Recognition of a Comamonadaceae transcriptional regulator by a nanobody

The target was a transcriptional regulator from Comamonadaceae, or possibly one domain of it. The site under study combined a helical surface with a neighboring loop, and the binder was a nanobody of 114 residues. All structures and binding effects described here, however plausible, were computed rather than measured.

The target sequence was MNTPHRAQPLDQVAYAIEIVGGAAALARSLNVTTQAVCFWRDGKRRLPESLGARIESATGGRVTRQSLWPDTWKEVWPELIPGTDKHPPALDQKAQAAIKNEVVEAAHA

The starting nanobody was QVQLQESGGGLVQAGGSLRLSCAASGSISSNNPMGWYRQAPGKQREFVAISQNGIINYAGSVKGRFTISRDNAKNTVYLQMNSLEPEDTAVYYCNVFKNRTLYWGQGTQVTVSA

Folding the sequences together gives this model.
Amino acid sequence: MNTPHRAQPLDQVAYAIEIVGGAAALARSLNVTTQAVCFWRDGKRRLPESLGARIESATGGRVTRQSLWPDTWKEVWPELIPGTDKHPPALDQKAQAAIKNEVVEAAHA
Amino acid sequence: QVQLQESGGGLVQAGGSLRLSCAASGSISSNNPMGWYRQAPGKQREFVAISQNGIINYAGSVKGRFTISRDNAKNTVYLQMNSLEPEDTAVYYCNVFKNRTLYWGQGTQVTVSA
């Protein structure tokens, strides 16, 4: 049973859009269409977890993976739990995204 | 619908400290991001620090010197600024994001003399 009416917090995508200067600007940063950004903002399409670190980077850390997925981020990115910050520095976002996609696949069961 | 008032700016010598406060009117929860920005003369406004749900981030130029803190019961965010440098001279603004709108304060001047 889902208590919140949306797992993806619509306000966090809207906040990212405000930070970067518009839906088109965020879309360019993420190499996706503006339509996809608007669908995520409006809750018409689920935001893929693979974009989380890129949104975090595009907003200079003002929107975070934890704020985008408050209910599930610990399962997707256990390295972000306080006291467990041993992960590769810096990343290579493609390598981190591949790891996160594997975890996300298991969590979506 | 949200009004923000910064205070605590002033003149300080390099190496000194200041503490800024920003009080918000209206209903604000820890879910609403509150942050600090600054604008030096002739420059674009730039991000300084943010607090949302206990997650804190800083601009690289201030990390280690500035500390954001937040009193959710008072709807107030603070910026403790230590080891101030002349390049920190700017008008400092706070903001909050609520109901898909960014609300900004009027700003407070911080001047750091050499």

Residues are numbered sequentially along each chain, not by an antibody convention. In the starting model, the nanobody's CDR1 and CDR3 loops lay against the target helix bearing Ala14, Tyr15 and Glu18, and CDR3 also reached Arg41. CDR2 met Tyr15 and the target loop at Gly61 and Arg62. From the nanobody framework, Tyr37 hydrogen-bonded to Arg62 and Phe47 rested against it. Each mutant was made from, and compared with, the best design so far, called the template. Substitutions always refer to the nanobody.

The first mutant combined N57S and L102V. Asn57 in CDR2 had touched the target's Gly61 and hydrogen-bonded to its backbone, while Leu102 in CDR3 had leaned on the target's Glu18. As a result of the pair, predicted affinity fell sharply. No reliable binding pose emerged. Both side chains were shortened and may have fallen short of their partners, but their effects could not be separated here.

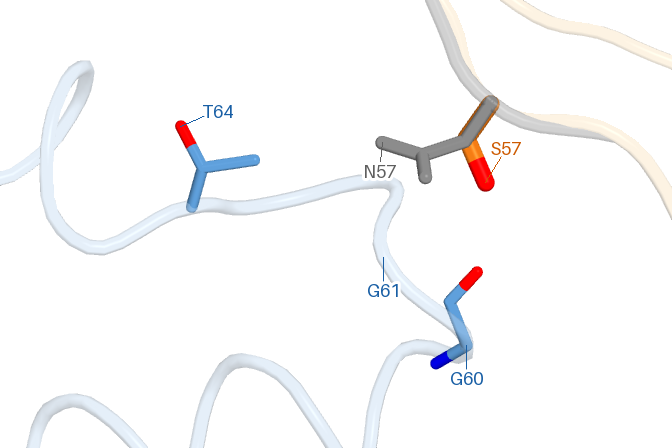
N57S laid onto the template's pose near Gly60, Gly61 and Thr64, with the old side chain gray, the new one orange and target residues blue. Here and below, any dashes link polar atoms that lie close in one sampled model; the text goes by what most predictions agree on, which may be fewer bonds.

P33R replaced the CDR1 proline that sat against the target's Tyr15. In its presence, modelled binding appeared greatly diminished, and the nanobody could not be placed with confidence. Proline offers a compact nonpolar surface to an aromatic ring and restrains its own backbone, and a long, charged arginine probably served neither purpose.

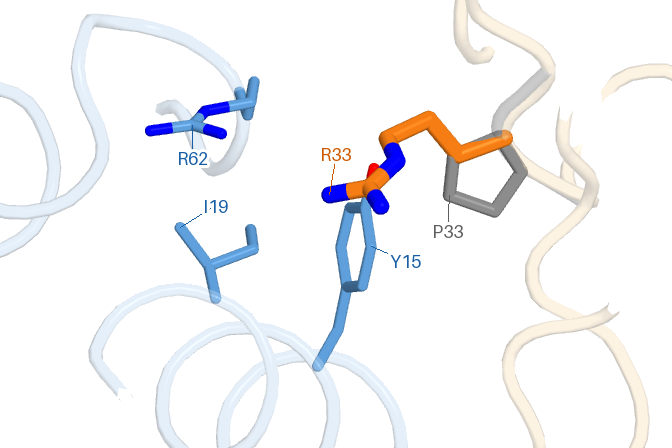
P33R laid onto the template's pose, with the target's Tyr15, Ile19 and Arg62.

F97R changed the CDR3 phenylalanine that covered the target's Ala14, Tyr15 and Glu18. According to the prediction, it made the binder much worse at holding the target, leaving no dependable pose. Although arginine could in principle pair with Glu18, this patch seemed to need a nonpolar ring more than a complementary charge.

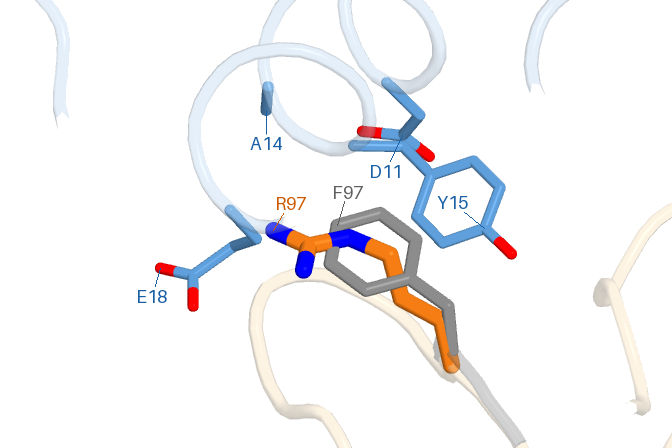
F97R laid onto the template's pose, with the target's Asp11, Ala14, Tyr15 and Glu18.

L102V was then tested alone, altering the residue beside the target's Glu18. As a result, computed affinity dropped steeply, and the binding mode was again uncertain. Valine is shorter than leucine and branches closer to the backbone, so it may have fitted poorly. This substitution was enough to account for the earlier double mutant, leaving the effect of N57S unknown.

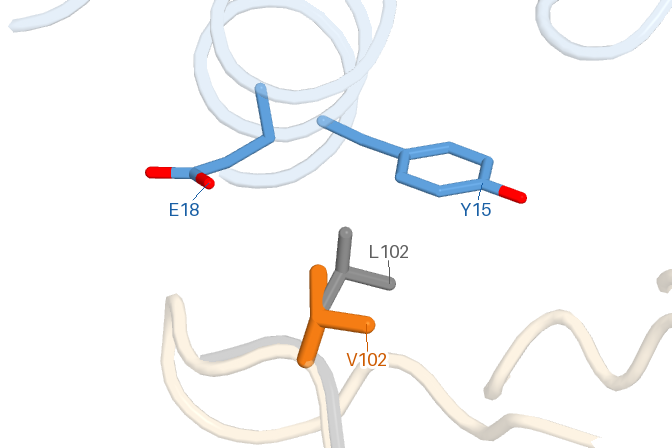
L102V laid onto the template's pose, with the target's Tyr15 and Glu18.

P33A was paired with N99K. Pro33 had contacted the target's Tyr15, whereas Asn99 in CDR3 had no lasting partner on the target. With both present, predicted binding appeared far weaker, and no trustworthy complex formed. Loss of the proline ring was a plausible cause, though the added lysine could also have contributed.

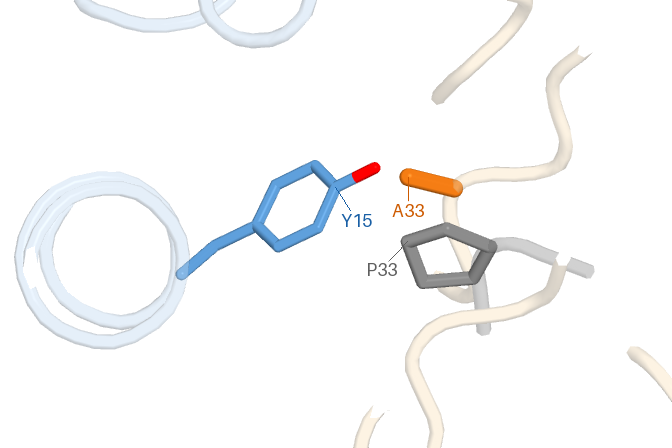
P33A beside the target's Tyr15.

Q52M replaced a CDR2 glutamine that only grazed the target's Gln12, Arg62 and Ser67. According to the prediction, it made the binder better at holding the target, and this mutant became the template. Met52 nestled among Gln12, Tyr15, Val63 and Ser67, suggesting that its flexible, nonpolar chain filled a space that glutamine had used poorly. Nearby, the nanobody's Asn53 gained a hydrogen bond to the Ser67 backbone, and Ile55 came against Ser67, while Asn57 kept only its hydrogen bond to Gly61. The nanobody's Arg100 exchanged its Ala14 contact and its bond to the Arg41 backbone for packing against Arg41.

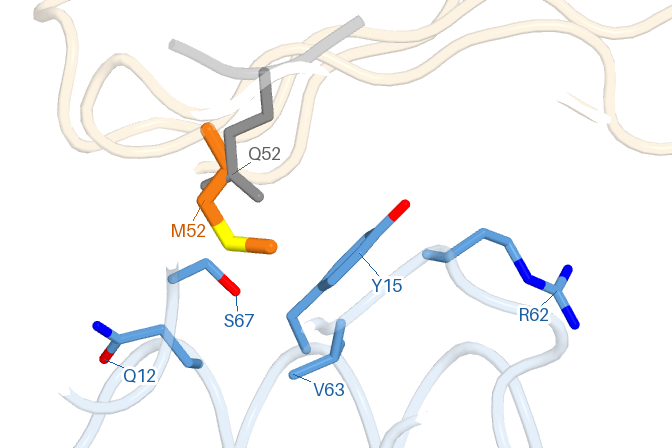
Q52M among the target's Gln12, Tyr15, Arg62, Val63 and Ser67.

M52R altered that same methionine, lodged among the target's Gln12, Tyr15, Val63 and Ser67. As a result, expected affinity decreased greatly, with no credible pose remaining. Arginine was probably too long for the space, and it would have brought a positive charge near the target's Arg62.

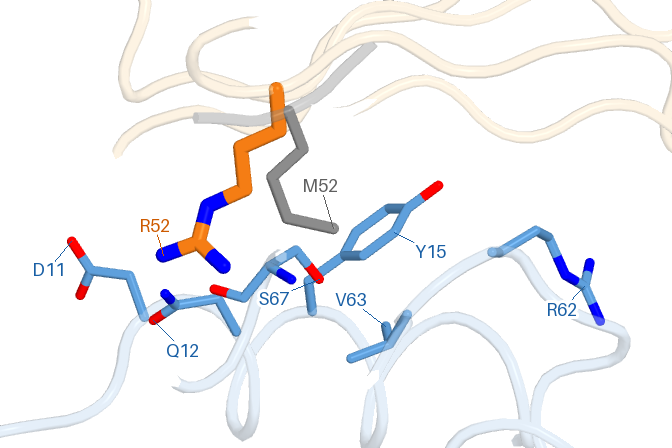
M52R laid onto the template's pose, with target residues including Gln12, Tyr15, Arg62 and Val63.

F97R was next combined with R100Y. Phe97 had spanned the target's Ala14, Tyr15 and Glu18, and Arg100 in CDR3 had formed a salt bridge with Asp42 while lying against the like-charged Arg41. In the presence of both, modelled binding appeared severely diminished, and the pose was unresolved. Tyrosine would remove the repulsion and the salt bridge together, but F97R had been so damaging alone that little could be inferred about position 100.

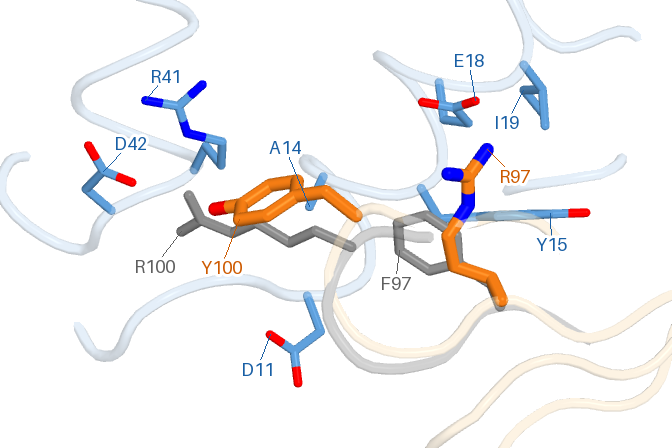
F97R and R100Y laid onto the template's pose, with target residues including Tyr15, Glu18, Arg41 and Asp42.

I55T changed a CDR2 isoleucine that rested on the target's Gln66 and Ser67. The prediction was that it made the binder worse at holding the target. Thr55 kept only the Gln66 contact, although the nanobody's Asn53 now pressed against Ser67. The smaller, more polar side chain probably covered this surface less well.

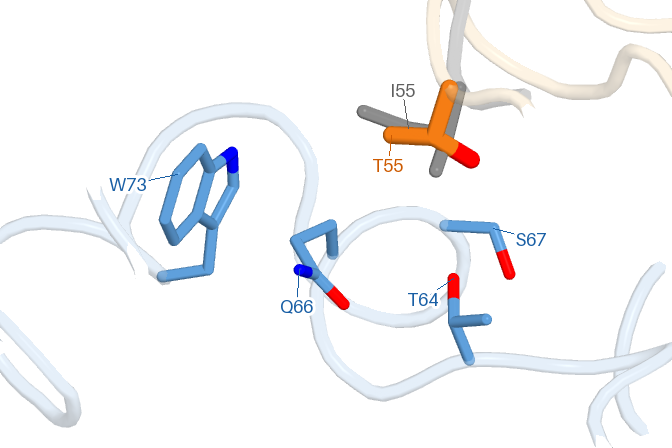
I55T near the target's Thr64, Gln66, Ser67 and Trp73.

L102I exchanged the leucine next to the target's Glu18 for its isomer. As a result, predicted affinity declined markedly. Ile102 touched Tyr15 as well as Glu18, so the contacts did not explain the loss. Isoleucine shares valine's branch at the beta carbon, which suggested that this shape was unwelcome.

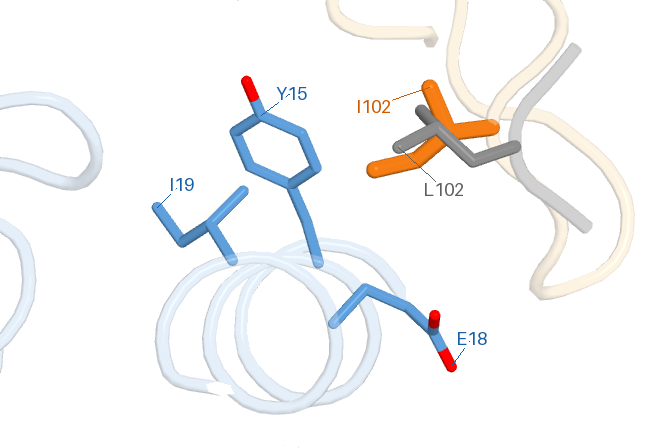
L102I near the target's Tyr15, Glu18 and Ile19.

I55E and R100P were introduced together. Ile55 had met the target's Gln66 and Ser67, and Arg100 had adjoined Arg41 and paired with Asp42. In their presence, computed binding appeared much reduced, and no convincing pose was found. Glutamate put a charge in place of a nonpolar contact, while proline removed the salt bridge and may have distorted CDR3. Either could have been responsible.

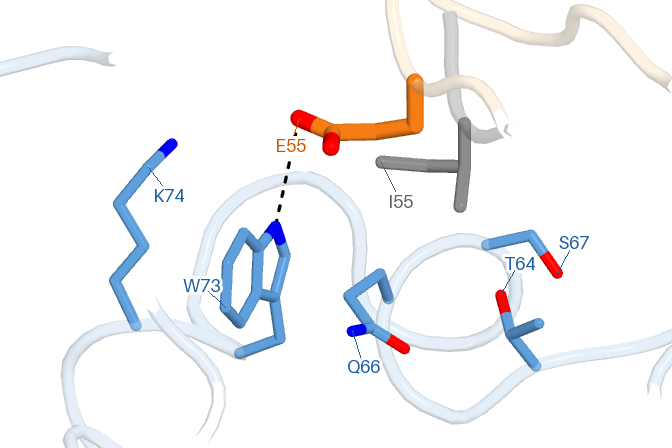
I55E with target residues including Thr64, Gln66, Ser67 and Lys74.

P33N and F97E changed two residues that shared the target's Tyr15, with Phe97 also touching Ala14 and Glu18. According to the prediction, they left the binder far worse at holding the target, without a well-defined pose. Two nonpolar rings had given way to polar groups, and the new glutamate may have been repelled by Glu18, though neither substitution was isolated.

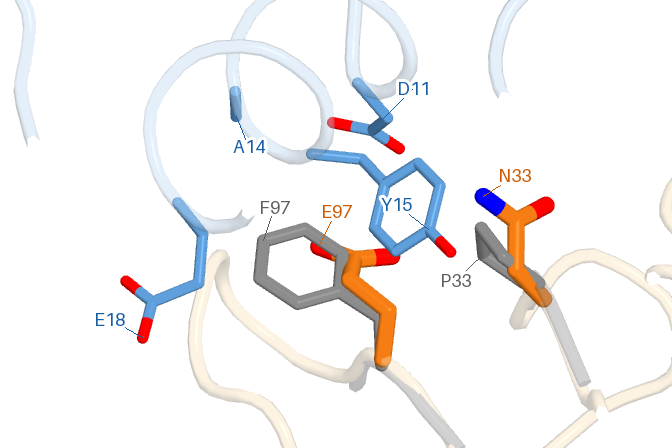
P33N and F97E laid onto the template's pose, with the target's Asp11, Ala14, Tyr15 and Glu18.

F97Y added a hydroxyl to the ring that lay over the target's Ala14, Tyr15 and Glu18. As a result, modelled affinity fell heavily, and the complex could no longer be positioned reliably. Aromaticity alone was evidently insufficient. Together with the arginine and glutamate mutants, this suggested a snug site with little tolerance for a polar tip.

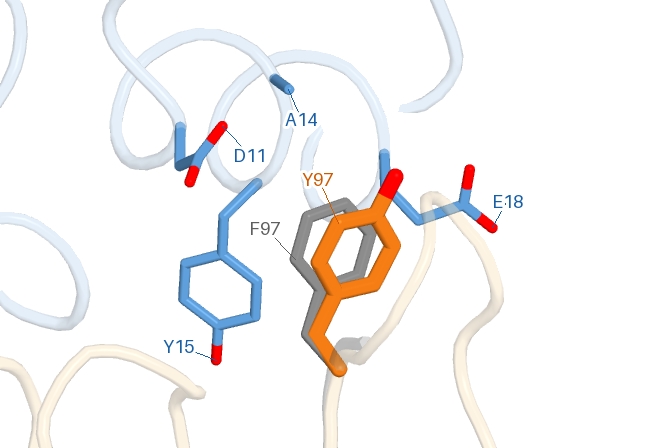
F97Y laid onto the template's pose, with the target's Asp11, Ala14, Tyr15 and Glu18.

N57G was combined with L102M. Asn57 had hydrogen-bonded to the target's Gly61 backbone, and Leu102 had contacted Glu18. With these substitutions, predicted binding appeared diminished. The pose shifted, Gly57 had no persistent contact, Met102 reached both Tyr15 and Glu18, and the nanobody's Tyr37 gained a hydrogen bond to Tyr15. The lost backbone bond may have outweighed these gains. The milder decline than with valine or isoleucine hinted that position 102 tolerated an unbranched chain better, although the second substitution clouded the comparison.

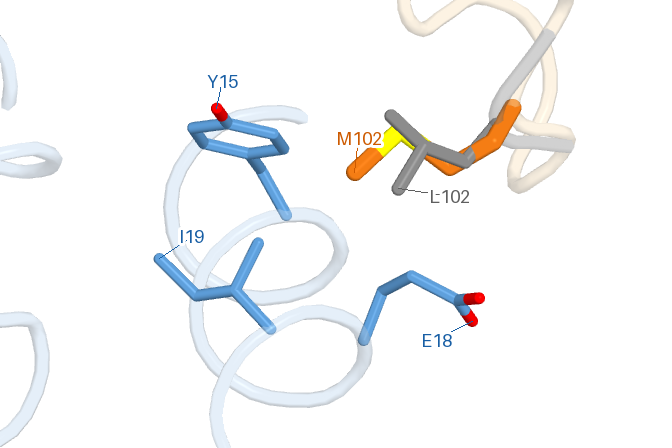
L102M near the target's Tyr15, Glu18 and Ile19.

N53Y was paired with L102V. Asn53 in CDR2 had bonded to the target's Ser67 backbone and touched Pro70, while Leu102 had lain against Glu18. According to the prediction, the pair made the binder much poorer at holding the target, and its placement became uncertain. Tyrosine may have crowded the site, but L102V had caused a similar loss by itself on the starting design.

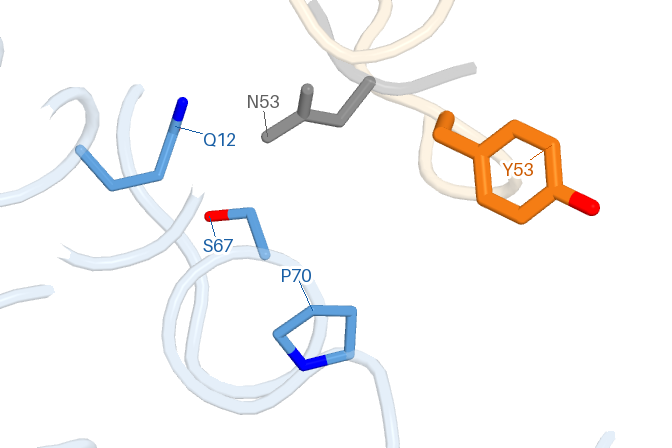
N53Y near the target's Gln12, Ser67 and Pro70.

M52N and N53S changed adjacent CDR2 residues. Met52 had sat among the target's Gln12, Tyr15, Val63 and Ser67, and Asn53 had engaged the Ser67 backbone and Pro70. As a result of the two, predicted affinity increased greatly, and the double mutant became the template. Asn52 hydrogen-bonded to Gln12 and to the Arg62 backbone, Ser53 rested on Ser67, and the backbone of the nanobody's Asn31 gained a bond to Gln12. Meanwhile Ile50 lost contact with Tyr15, and Ile55 with Ser67. The shorter side chains may have let CDR2 settle where its polar groups found partners, something the longer glutamine at position 52 had not achieved. The gain could be assigned only to the pair.

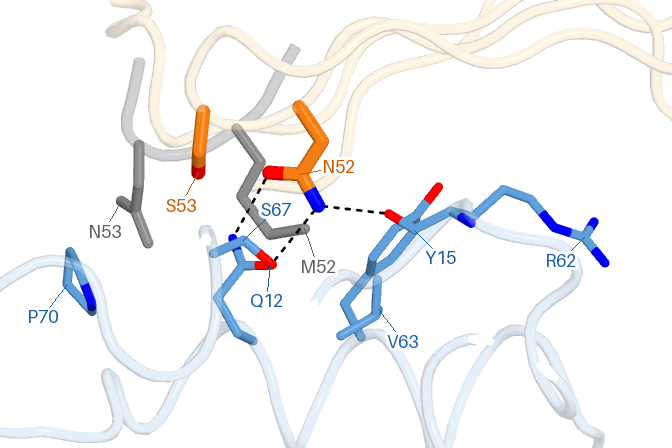
M52N and N53S with target residues including Gln12, Arg62, Ser67 and Pro70.

I55P replaced the isoleucine that now touched only the target's Gln66. In its presence, computed binding appeared weaker. Pro55 contacted both Thr64 and Gln66, so lost contacts were not the explanation. Proline may instead have constrained the CDR2 backbone unfavorably.

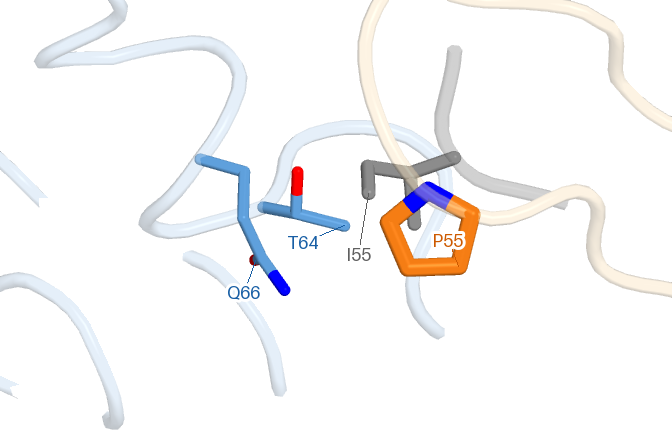
I55P beside the target's Thr64 and Gln66.

I55N was combined with N57H. Ile55 had leaned on the target's Gln66, and Asn57 in this template both touched Gly61 and bonded to its backbone. According to the prediction, the pair made the binder far worse at holding the target. Asn55 hydrogen-bonded to Thr64, while His57 bonded to the Gly60 backbone and lay against Gly60 and Gly61. These contacts did not account for so large a loss, though giving up the nonpolar cover on Gln66 may have played a part.

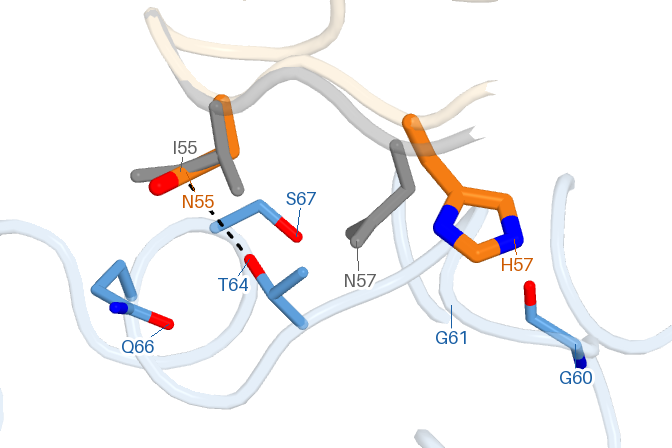
I55N and N57H with target residues including Gly60, Gly61, Thr64 and Gln66.

The best design overall was the M52N and N53S mutant, which differed from the start by Q52N and N53S. It was predicted to bind far better than the starting nanobody, and its interface was modelled with confidence.

Its sequence was QVQLQESGGGLVQAGGSLRLSCAASGSISSNNPMGWYRQAPGKQREFVAISNSGIINYAGSVKGRFTISRDNAKNTVYLQMNSLEPEDTAVYYCNVFKNRTLYWGQGTQVTVSA

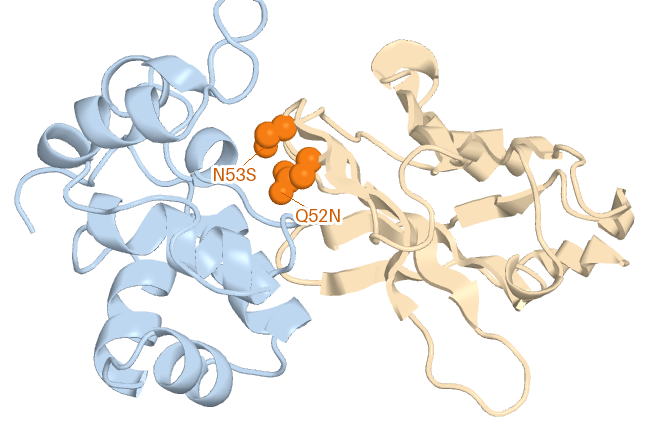
The whole final complex, with the target pale blue, the nanobody pale orange and the side chains that differ from the start as orange spheres.

On the target helix carrying Ala14, Tyr15 and Glu18, the predictions favored closely fitted nonpolar side chains: proline at nanobody position 33, phenylalanine at 97 and leucine at 102. Toward the target's Gln12, Arg62 and Ser67, they favored short, neutral polar residues, with asparagine at 52 supplying hydrogen bonds and serine beside it at 53. Isoleucine at 55 was preferred against Gln66. The best design also retained Asn57 on the Gly61 backbone, Arg100 paired with Asp42, and Tyr37, Phe47 and Ile50 around Arg62, although none of these was tested by a single substitution. The predictions disfavored arginine at 33 or 52, a charge or even a hydroxyl at 97, beta branching at 102, and threonine or proline at 55. Additional contacts did not by themselves improve predicted binding, which seemed to depend more on side chains of the appropriate length and shape.